This site asks a binder to solve two problems at once. Its greasy side chains are few and scattered, so there is little oily surface to bury. Around them lie polar side chains, acidic groups and loop backbone, all of which hold water until something better replaces it. A binder must therefore cover small hydrophobic spots while offering suitable partners to polar and charged neighbors.

The target is a SprT-like protein from an uncultured Caudovirales phage, and the binder is a nanobody, a single antibody domain that usually makes contact through three loops, CDR1 to CDR3. Nothing here has been tested at the bench: the structures, and every effect on binding, are a model's predictions.

Target sequence: MEVPTQASPPRDRQRQSSPFMKIPTQFQLAGSTWTVTQIQDYNLLGSCNRDTRQILLKKNVMQEVKEQTFYHELVHAIYYMLGRDEHDEKEVDVIATFLHHFLQTAKY

Starting binder sequence: QVQLVESGGGLVQVGGSLRLSCVVSGSTFDGYIIGWYRQAPGKRREMVADIISEEYINYAGSVKGRFTISRDNAKKTSYLQMNNVKPEDTGVYYCRLESLRDYWGQGTQVTVSS

In silico complex, binder last:
Amino acid sequence: MEVPTQASPPRDRQRQSSPFMKIPTQFQLAGSTWTVTQIQDYNLLGSCNRDTRQILLKKNVMQEVKEQTFYHELVHAIYYMLGRDEHDEKEVDVIATFLHHFLQTAKY
Amino acid sequence: QVQLVESGGGLVQVGGSLRLSCVVSGSTFDGYIIGWYRQAPGKRREMVADIISEEYINYAGSVKGRFTISRDNAKKTSYLQMNNVKPEDTGVYYCRLESLRDYWGQGTQVTVSS
């Protein structure tokens, strides 16, 4: 959106910005509480720890990347709660992408 | 090629102190979780403490107030200061680096004698 906004017709009327979904700080899975923490001095995009039930995310990344990473880690958390300790990263990424897209586009 | 080498384990009296060290080689260290885990005979391995920076330092409830985790990024080393140790602290202590992959040390034995 780097067109001259002061003098030009509003180009943004024809392009809707994607809604950014909020990333929670806490949520429940089957009665267990999980926490989500954003960390500035973190060199991974994210992580999911089954033992502490924590999802960590890198704080200073583009919001779309952060959201995609959150759903990736959420899928890991779900697999852990199902009792699965081995996860196929490609499968996790595909499920997370579809879940993220569903949540962005679903109408209520 | 990534190696994590724990040291400083041994026999310690109840109420005493011990300092464990974990030296990381073959990997970048800054900005990754380095943590300490322990396993007693017949028990599951459990988290003791982990750290990224001042933004993230976490302790198991059973050691909070008694143990202190720290890291020295220049030396690629994490320390676990164990104070006021109890018999329940007996076990093998492992360090873990959570980077692009999980890396574990081979462990160092801590035995608390009464």
């Amino acid at each position: 959106m780097e067109v001259p906004t002061q003098a030009s017709p509003p180009r943004d009327r024809q392009r809707q910005s994607s809604p950014f979904m909020k990333i929670p700080t806490q949520f429940q899975l089957a009665g267990s509480t999980w926490t989500v923490t954003q960390i500035q001095d973190y060199n991974l995009l994210g992580s999911c720890n089954r033992d502490t039930r924590q999802i960590l995310l890198k704080k200073n990344v583009m919001q779309e990347v952060k959201e995609q990473t959150f759903y990736h880690e959420l899928v890991h958390a779900i697999y852990y709660m199902l009792g699965r300790d081995e996860h196929d990263e490609k499968e996790v990424d595909v499920i997370a992408t579809f879940l993220h897209h569903f949540l962005q586009t679903a109408k209520y | 090629q990534v190696q994590l080498v724990e040291s400083g384990g041994g026999l310690v009296q109840v109420g005493g102190s011990l300092r464990l060290s974990c030296v990381v080689s073959g990997s970048t260290f800054d900005g990754y979780i380095i943590g300490w885990y322990r396993q007693a005979p017949g028990k599951r391995r459990e988290m003791v403490a982990d750290i990224i920076s001042e933004e993230y330092i976490n302790y198991a409830g059973s050691v909070k107030g008694r143990f202190t985790i720290s890291r020295d990024n220049a030396k690629k080393t994490s320390y676990l200061q164990m104070n006021n140790v109890k018999p329940e602290d007996t076990g093998v202590y492992y360090c873990r680096l959570e980077s692009l992959r999980d890396y574990w040390g081979q462990g160092t034995q801590v035995t608390v004698s009464s």

Residues are counted straight along each chain, not by an antibody numbering scheme. On the target, Ile39, Leu44 and Leu56 supply the greasy spots, Asn43, Asn49 and Gln54 the polar ones, and Asp41 and Asp51 the negative charge. The starting binder is the first lead. Each trial changes the current lead, and its mutations are kept only if the new design ranks higher.

## Trial 1: Tyr56→Arg

Position 56 is in the binder's CDR2. What happens when its aromatic, weakly polar tyrosine becomes a long, positively charged arginine?

Result: The mutation is predicted to diminish binding, and the starting design remains the current lead. Tyr56 packs against target Ile39 and Leu56 and hydrogen-bonds to Gln54; Arg56 holds no steady contact. The neighboring binder residue Glu55 also loses its packing on Ile39 and Gln40 and its bond to the Gln40 backbone, though it is not itself mutated. A likely reason is that a charged chain is a poor substitute for an aromatic ring over greasy side chains.

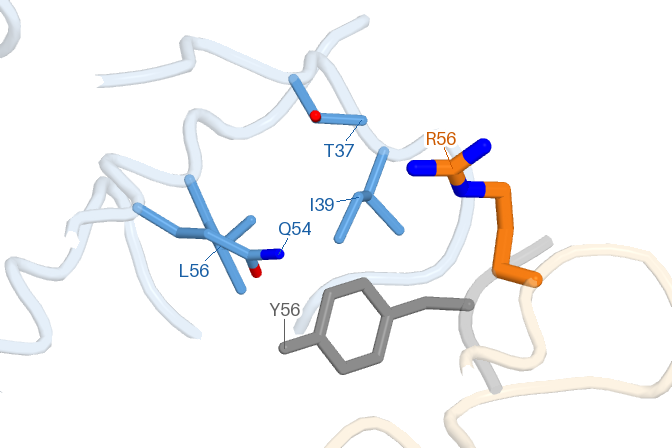
Tyr56→Arg, with the old side chain in gray, the new one in orange and target residues Thr37, Ile39, Gln54 and Leu56 in blue. Here and below, any dashes link polar atoms that lie close in one sampled model; the text counts only contacts that most of the models share.

## Trial 2: Ile52→Val and Leu100→Asp

Two loops change together. In CDR2, isoleucine 52 becomes valine, which is one carbon smaller; in CDR3, greasy leucine 100 becomes acidic aspartate. Does the pair help or hurt?

Result: Predicted affinity increases, so both mutations enter the current lead. Val52 keeps the packing on target Ile39 and Tyr42 that Ile52 had. Leu100 only grazes Leu44, and Asp100 makes no steady contact. Elsewhere Tyr56 gains packing on Thr37, while Tyr56 and Asn58 both lose hydrogen bonds to Gln54. One possible reason is that an oily side chain with so little to cover is better replaced by a polar one, but the two mutations are not separated, so neither earns the credit.

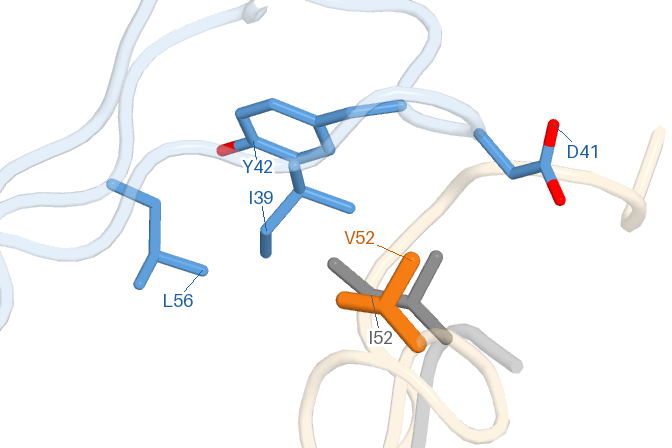
Ile52→Val, shown with target residues Ile39, Asp41, Tyr42 and Leu56.

## Trial 3: Ser53→Leu

Serine 53, small and polar, sits in CDR2 next to Val52. What does a larger, greasy leucine do there?

Result: The calculation strongly disfavors this mutation, and the current lead stands. Ser53 touches target Ile39 and Asp41 only lightly, yet with Leu53 the model can no longer place the binder with confidence, so no new contacts can be read. The loss may reflect polarity: a hydroxyl suits the neighborhood of an acidic residue better than an oily chain does.

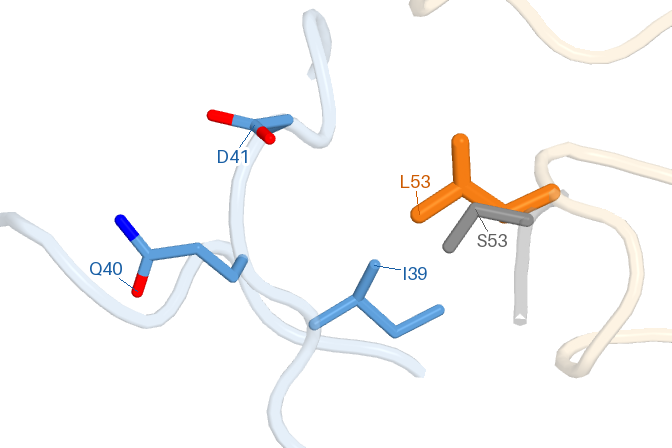
Ser53→Leu, shown with target residues Ile39, Gln40 and Asp41.

## Trial 4: Val52→Ile, Glu55→Asp and Glu98→Asp

Here valine 52 returns to isoleucine, while glutamate 55 in CDR2 and glutamate 98 in CDR3 each shorten to aspartate, keeping their negative charge. Can the interface absorb all three?

Result: This version ranks lower than the current lead, which is unchanged. Ile52 packs on target Ile39 and Tyr42 just as Val52 does. Glu55, by contrast, packs on Ile39 and Gln40 and uses its side chain to hydrogen-bond to the backbone of Gln40 and Asp41; Asp55 keeps none of this and is left only with its like charge near Asp41. At position 98 one slight contact replaces another. Tyr56 regains its bond to Gln54, but Ile33 stops packing on Leu56. The shorter reach of Asp55 is a plausible cause, though three mutations made together cannot be ranked by blame.

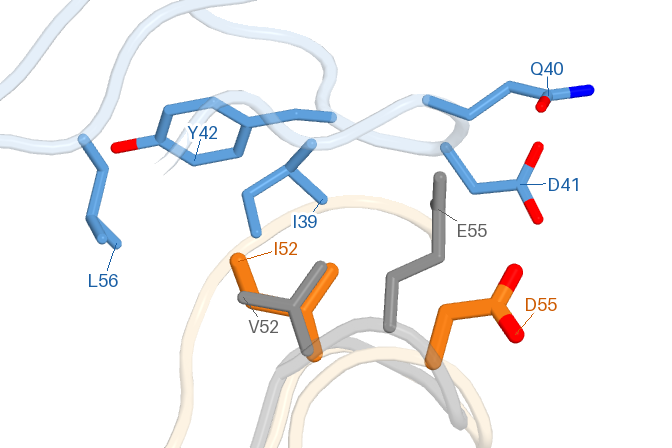
Val52→Ile and Glu55→Asp, shown with target residues Ile39, Gln40, Asp41, Tyr42 and Leu56.

## Trial 5: Ser53→Gly

Position 53 comes up again, this time with the side chain removed altogether. Does CDR2 need anything there?

Result: A large drop in predicted affinity follows, and Ser53 stays in the current lead. Gly53 still brushes Asp41 but no longer reaches Ile39. Tyr56 trades its packing on Thr37 for a hydrogen bond to Gln54. These shifts are too small to account for so large an effect. Loss of the polar hydroxyl is one feature glycine shares with leucine at this position, but that is only an inference.

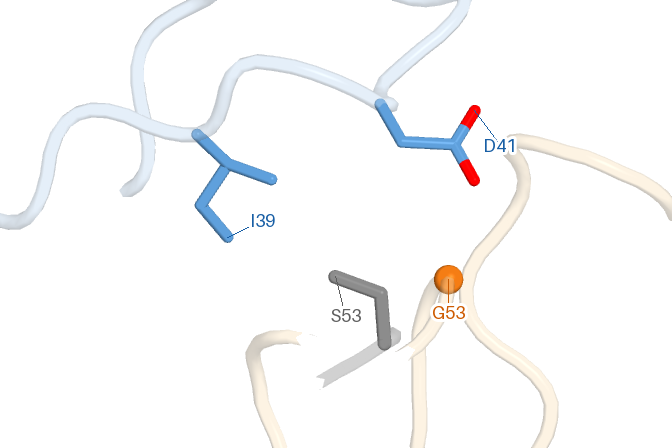
Ser53→Gly, shown with target residues Ile39 and Asp41.

## Trial 6: Glu55→Ile

Glutamate 55 carries a negative charge close to the target's Asp41, which should repel it. Is a neutral, greasy isoleucine an improvement?

Result: The predicted effect is strongly negative, and the current lead keeps Glu55. The model finds no reliable placement for the Ile55 version. What isoleucine cannot replace is the pair of side-chain hydrogen bonds to the backbone of Gln40 and Asp41. Those bonds probably outweigh the nearby like charge.

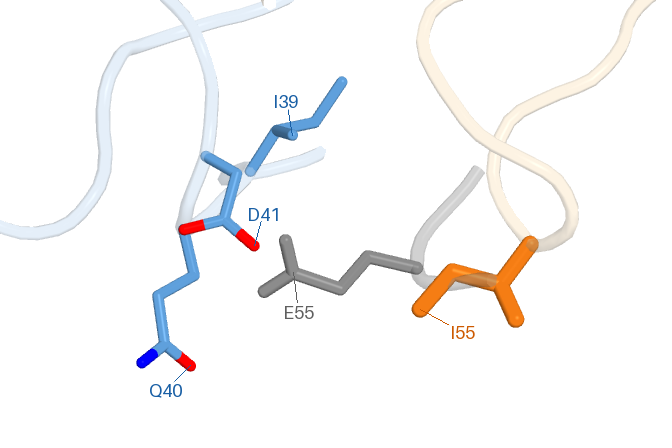
Glu55→Ile, shown with target residues Ile39, Gln40 and Asp41.

## Trial 7: Thr28→Ile, Asp30→Asn and Ile33→Leu

Three CDR1 residues change at once: threonine 28 becomes greasy, aspartate 30 gives up its charge, and isoleucine 33 becomes its isomer leucine. Where does the sum fall?

Result: The combination is favored by the calculation, and all three mutations join the current lead. Position 28 has no steady contact before or after. Residue 30 hydrogen-bonds to target Asn43 through its own backbone, and that bond survives the change of side chain. Ile33 packs on Tyr42 and Leu56, whereas Leu33 only skims Leu56. On contacts alone this looks like a small loss, so they do not explain the gain, and no single mutation can claim it.

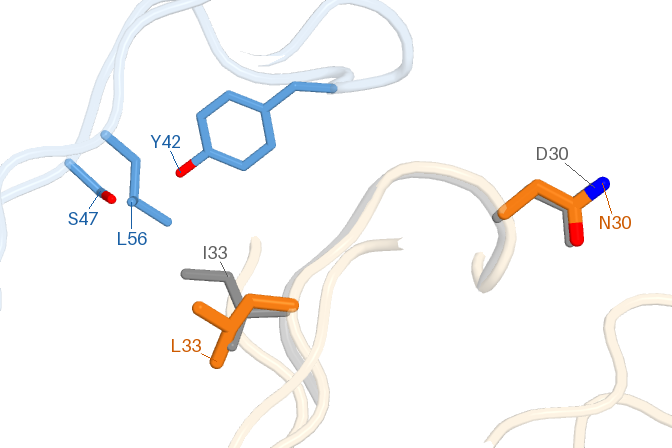
Ile33→Leu and Asp30→Asn, shown with target residues Tyr42, Ser47 and Leu56.

## Trial 8: Asp100→Asn

Asparagine is nearly the same size as aspartate but neutral. Does the charge at position 100 of CDR3 matter?

Result: Predicted binding is essentially unchanged, and the current lead keeps Asp100. Either side chain touches target Leu44 only faintly. With so little contact, a swap between two polar groups of similar size probably has little to act on.

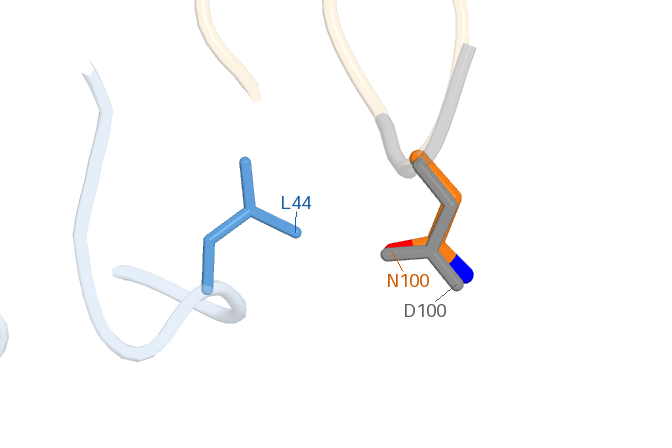
Asp100→Asn, shown with target residue Leu44.

## Trial 9: Asp50→Glu and Glu98→Met

Aspartate 50, at the start of CDR2, lengthens to glutamate, while glutamate 98 in CDR3 becomes the uncharged, flexible methionine. Do the two together shift the balance?

Result: The calculation sees no real difference, so neither mutation is adopted. Asp50 lightly touches target Asn49 and Thr52; Glu50 hydrogen-bonds to Asn49. Glu98 packs on Leu44, whereas Met98 packs on Asn49. Leu33 now packs on Leu56, Tyr56 bonds to Gln54, and the binder's Arg96 forms a salt bridge with Asp51. These added contacts bring no predicted gain, and nothing in them shows why.

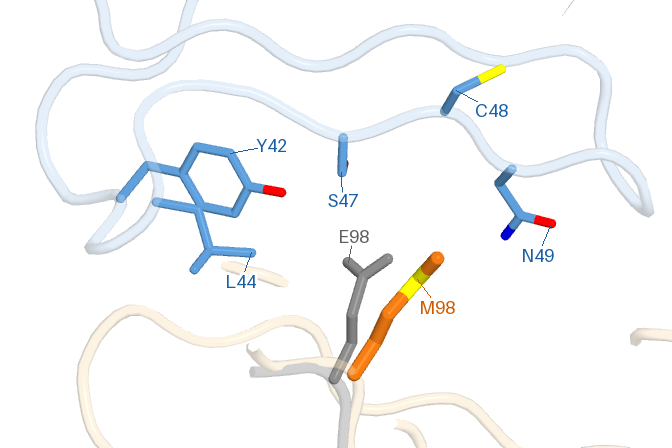
Glu98→Met, shown with target residues Tyr42, Leu44, Ser47, Cys48 and Asn49.

## Trial 10: Tyr32→Ile

Tyrosine 32 in CDR1 is large, aromatic and able to hydrogen-bond. What if a compact, purely greasy isoleucine takes its place?

Result: This single mutation is predicted to boost binding, and Ile32 enters the current lead. Both side chains pack on target Asn43 and Leu44. Around the change, Tyr56 hydrogen-bonds to Gln54 but loses its packing there, Arg96 forms a salt bridge with Asp51, and Glu98 hydrogen-bonds to Asn49. An aliphatic side chain may simply suit Leu44 better than an aromatic one.

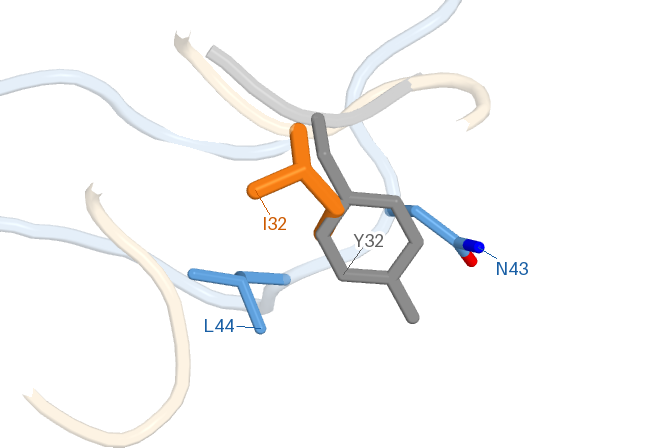
Tyr32→Ile, shown with target residues Asn43 and Leu44.

## Trial 11: Gly31→Leu, Ser53→Phe and Glu55→Ile

This trial adds bulk and grease at three places: glycine 31 in CDR1, and positions 53 and 55 in CDR2. Can more hydrophobic surface pay its way?

Result: Predicted affinity decreases sharply, and the current lead is untouched. The model offers no trustworthy pose. At risk are the backbone-to-backbone hydrogen bond between Gly31 and target Asn43, and Glu55's side-chain bonds to the backbone of Gln40 and Asp41. Glu55→Ile is already strongly disfavored alone, so it may contribute here, but the shares of the three remain unknown.

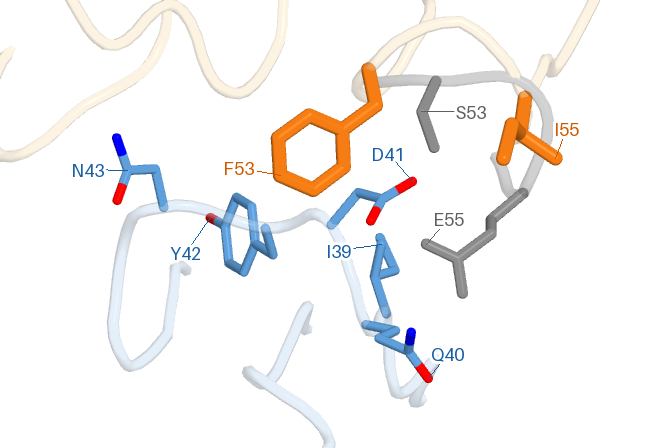
Glu55→Ile and Ser53→Phe, laid onto the earlier design's pose, with target residues Ile39, Gln40, Asp41, Tyr42 and Asn43.

## Trial 12: Arg96→Tyr

Arginine 96 lies in CDR3. Can tyrosine, large and polar but uncharged, stand in for it?

Result: The variant ranks far lower, and Arg96 stays. In the current lead, Arg96 forms a salt bridge with target Asp51; with Tyr96, confidence in the modelled complex is lost. The missing positive charge is the likeliest reason, since tyrosine cannot pair with an acid in that way.

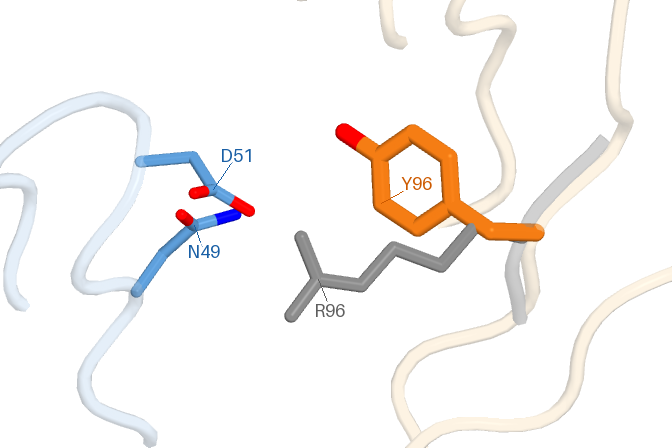
Arg96→Tyr, laid onto the earlier design's pose, with target residues Asn49 and Asp51.

## Trial 13: Gly31→Tyr and Arg96→Ile

Glycine 31 in CDR1 gains a large aromatic side chain, and arginine 96 in CDR3 becomes greasy and neutral. How does the pair fare?

Result: Strongly disfavored by the calculation, the pair leaves the current lead as it is. Again the model settles on no dependable pose. The bond between the backbones of Gly31 and Asn43 and the salt bridge from Arg96 to Asp51 are both in jeopardy. Loss of the charge at 96 is a reasonable suspect, but the trial does not separate it from the added bulk at 31.

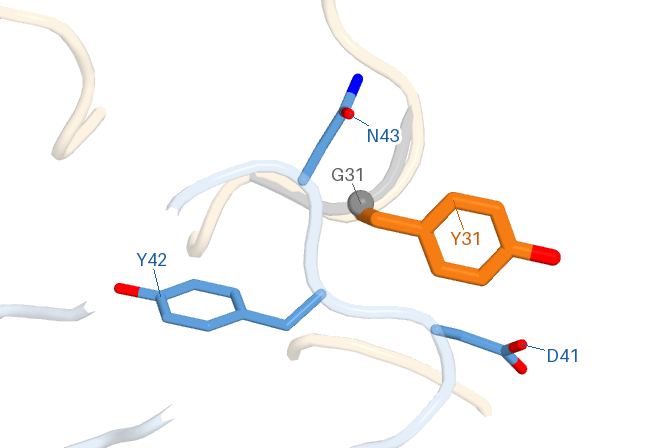
Gly31→Tyr, laid onto the earlier design's pose, with target residues Asp41, Tyr42 and Asn43.

## Trial 14: Arg96→Ser

Serine is small, polar and neutral. Is it an acceptable replacement for arginine 96?

Result: The predicted effect is negative, though less severe than with tyrosine, and the current lead holds. Ser96 has no steady contact, so the salt bridge to Asp51 is gone. Glu98 shifts from its hydrogen bond with Asn49 to bonding and packing with Tyr42, and the framework residue Tyr37 loses its own bond to Asn49. Missing positive charge again fits the result.

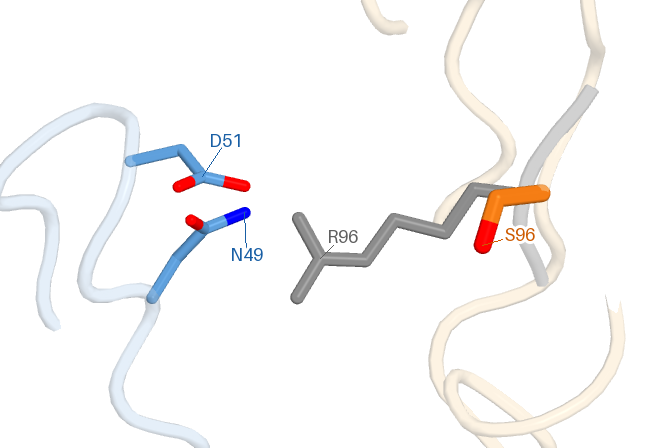
Arg96→Ser, shown with target residues Asn49 and Asp51.

## Trial 15: Glu98→Arg

At position 98 of CDR3, the charge now flips from negative to positive. Does the site accept it?

Result: The variant ranks lower, and Glu98 is retained. Glu98 hydrogen-bonds to target Asn49 and packs on it. Arg98 keeps the packing, but its side chain bonds to the backbone of Cys48 instead, and Tyr37 loses its bond to Asn49. The reversal of charge is a plausible cause, as the new contacts otherwise look respectable.

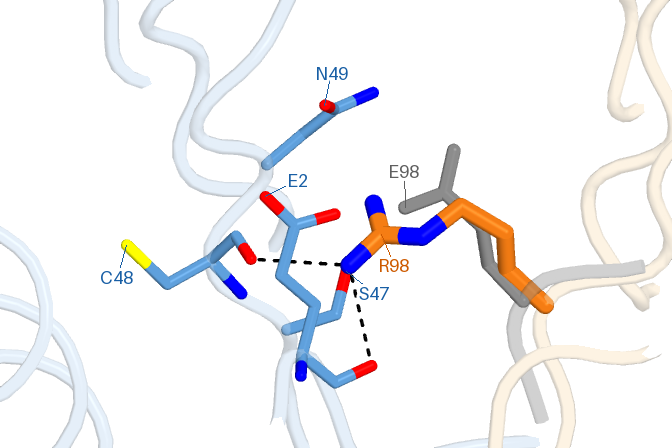
Glu98→Arg, shown with target residues Glu2, Ser47, Cys48 and Asn49.

## Trial 16: Ile32→Leu and Glu98→Asp

Both changes are conservative: one greasy isomer for another in CDR1, and a shorter acid in CDR3. Does the interface notice?

Result: Predicted affinity stays about level, and the current lead is kept. Leu32 packs on target Asn43 and Leu44 as Ile32 does. Asp98 loses the contacts with Asn49 and only grazes Leu44 and Ser47, while the Arg96 salt bridge disappears from the model and Tyr56 packs on Gln54. Similar greasy character probably explains the tolerance at 32; the lost polar contacts have no visible cost here.

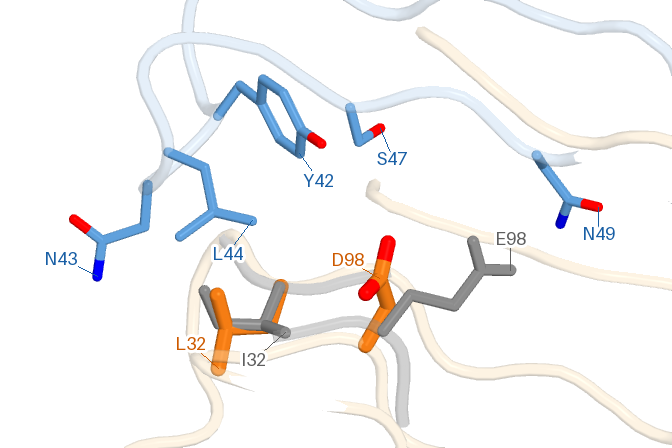
Ile32→Leu and Glu98→Asp, shown with target residues Tyr42, Asn43, Leu44, Ser47 and Asn49.

## The final design and what this target wants

The best design overall is the lead from trial 10, which is predicted to bind far better than the start. It carries Thr28→Ile, Asp30→Asn, Tyr32→Ile, Ile33→Leu, Ile52→Val and Leu100→Asp.

Final binder sequence: QVQLVESGGGLVQVGGSLRLSCVVSGSIFNGILIGWYRQAPGKRREMVADIVSEEYINYAGSVKGRFTISRDNAKKTSYLQMNNVKPEDTGVYYCRLESDRDYWGQGTQVTVSS

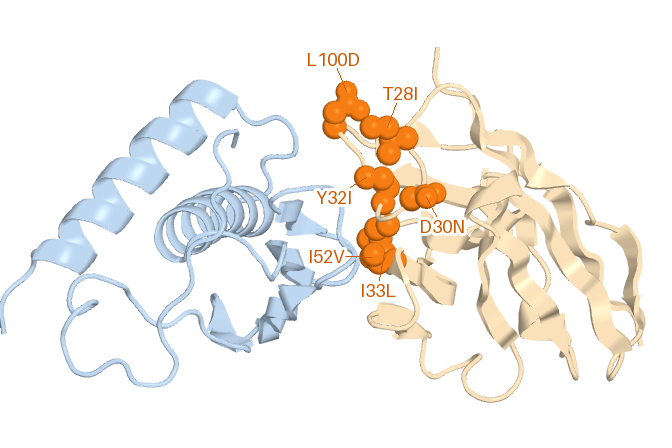
The whole final complex, with the target in pale blue, the binder in pale orange and the side chains that differ from the start as orange spheres.

In CDR2, the predictions favor glutamate at 55, long enough to reach the backbone of Gln40 and Asp41; isoleucine is heavily penalized, and aspartate appears only in a losing combination. They favor tyrosine over arginine at 56, where a ring covers Ile39 and Leu56. They favor serine at 53, even though its contacts are slight: leucine and glycine each fail badly alone. Valine or isoleucine at 52 makes the same contacts, and neither is shown to be better by itself.

In CDR1, a compact aliphatic residue at 32 suits Leu44, and glycine at 31 looks worth keeping, although its replacements are tried only alongside other mutations. In CDR3, arginine at 96 is favored opposite Asp51. Its salt bridge comes and goes between models without always changing the rank, so the contact alone is not a full account. Position 98 seems tolerant in some combinations but not of arginine, and position 100 accepts either aspartate or asparagine.

What to avoid, on these predictions, is adding grease or bulk where the binder meets polar loops and backbone, and giving up the positive charge at 96.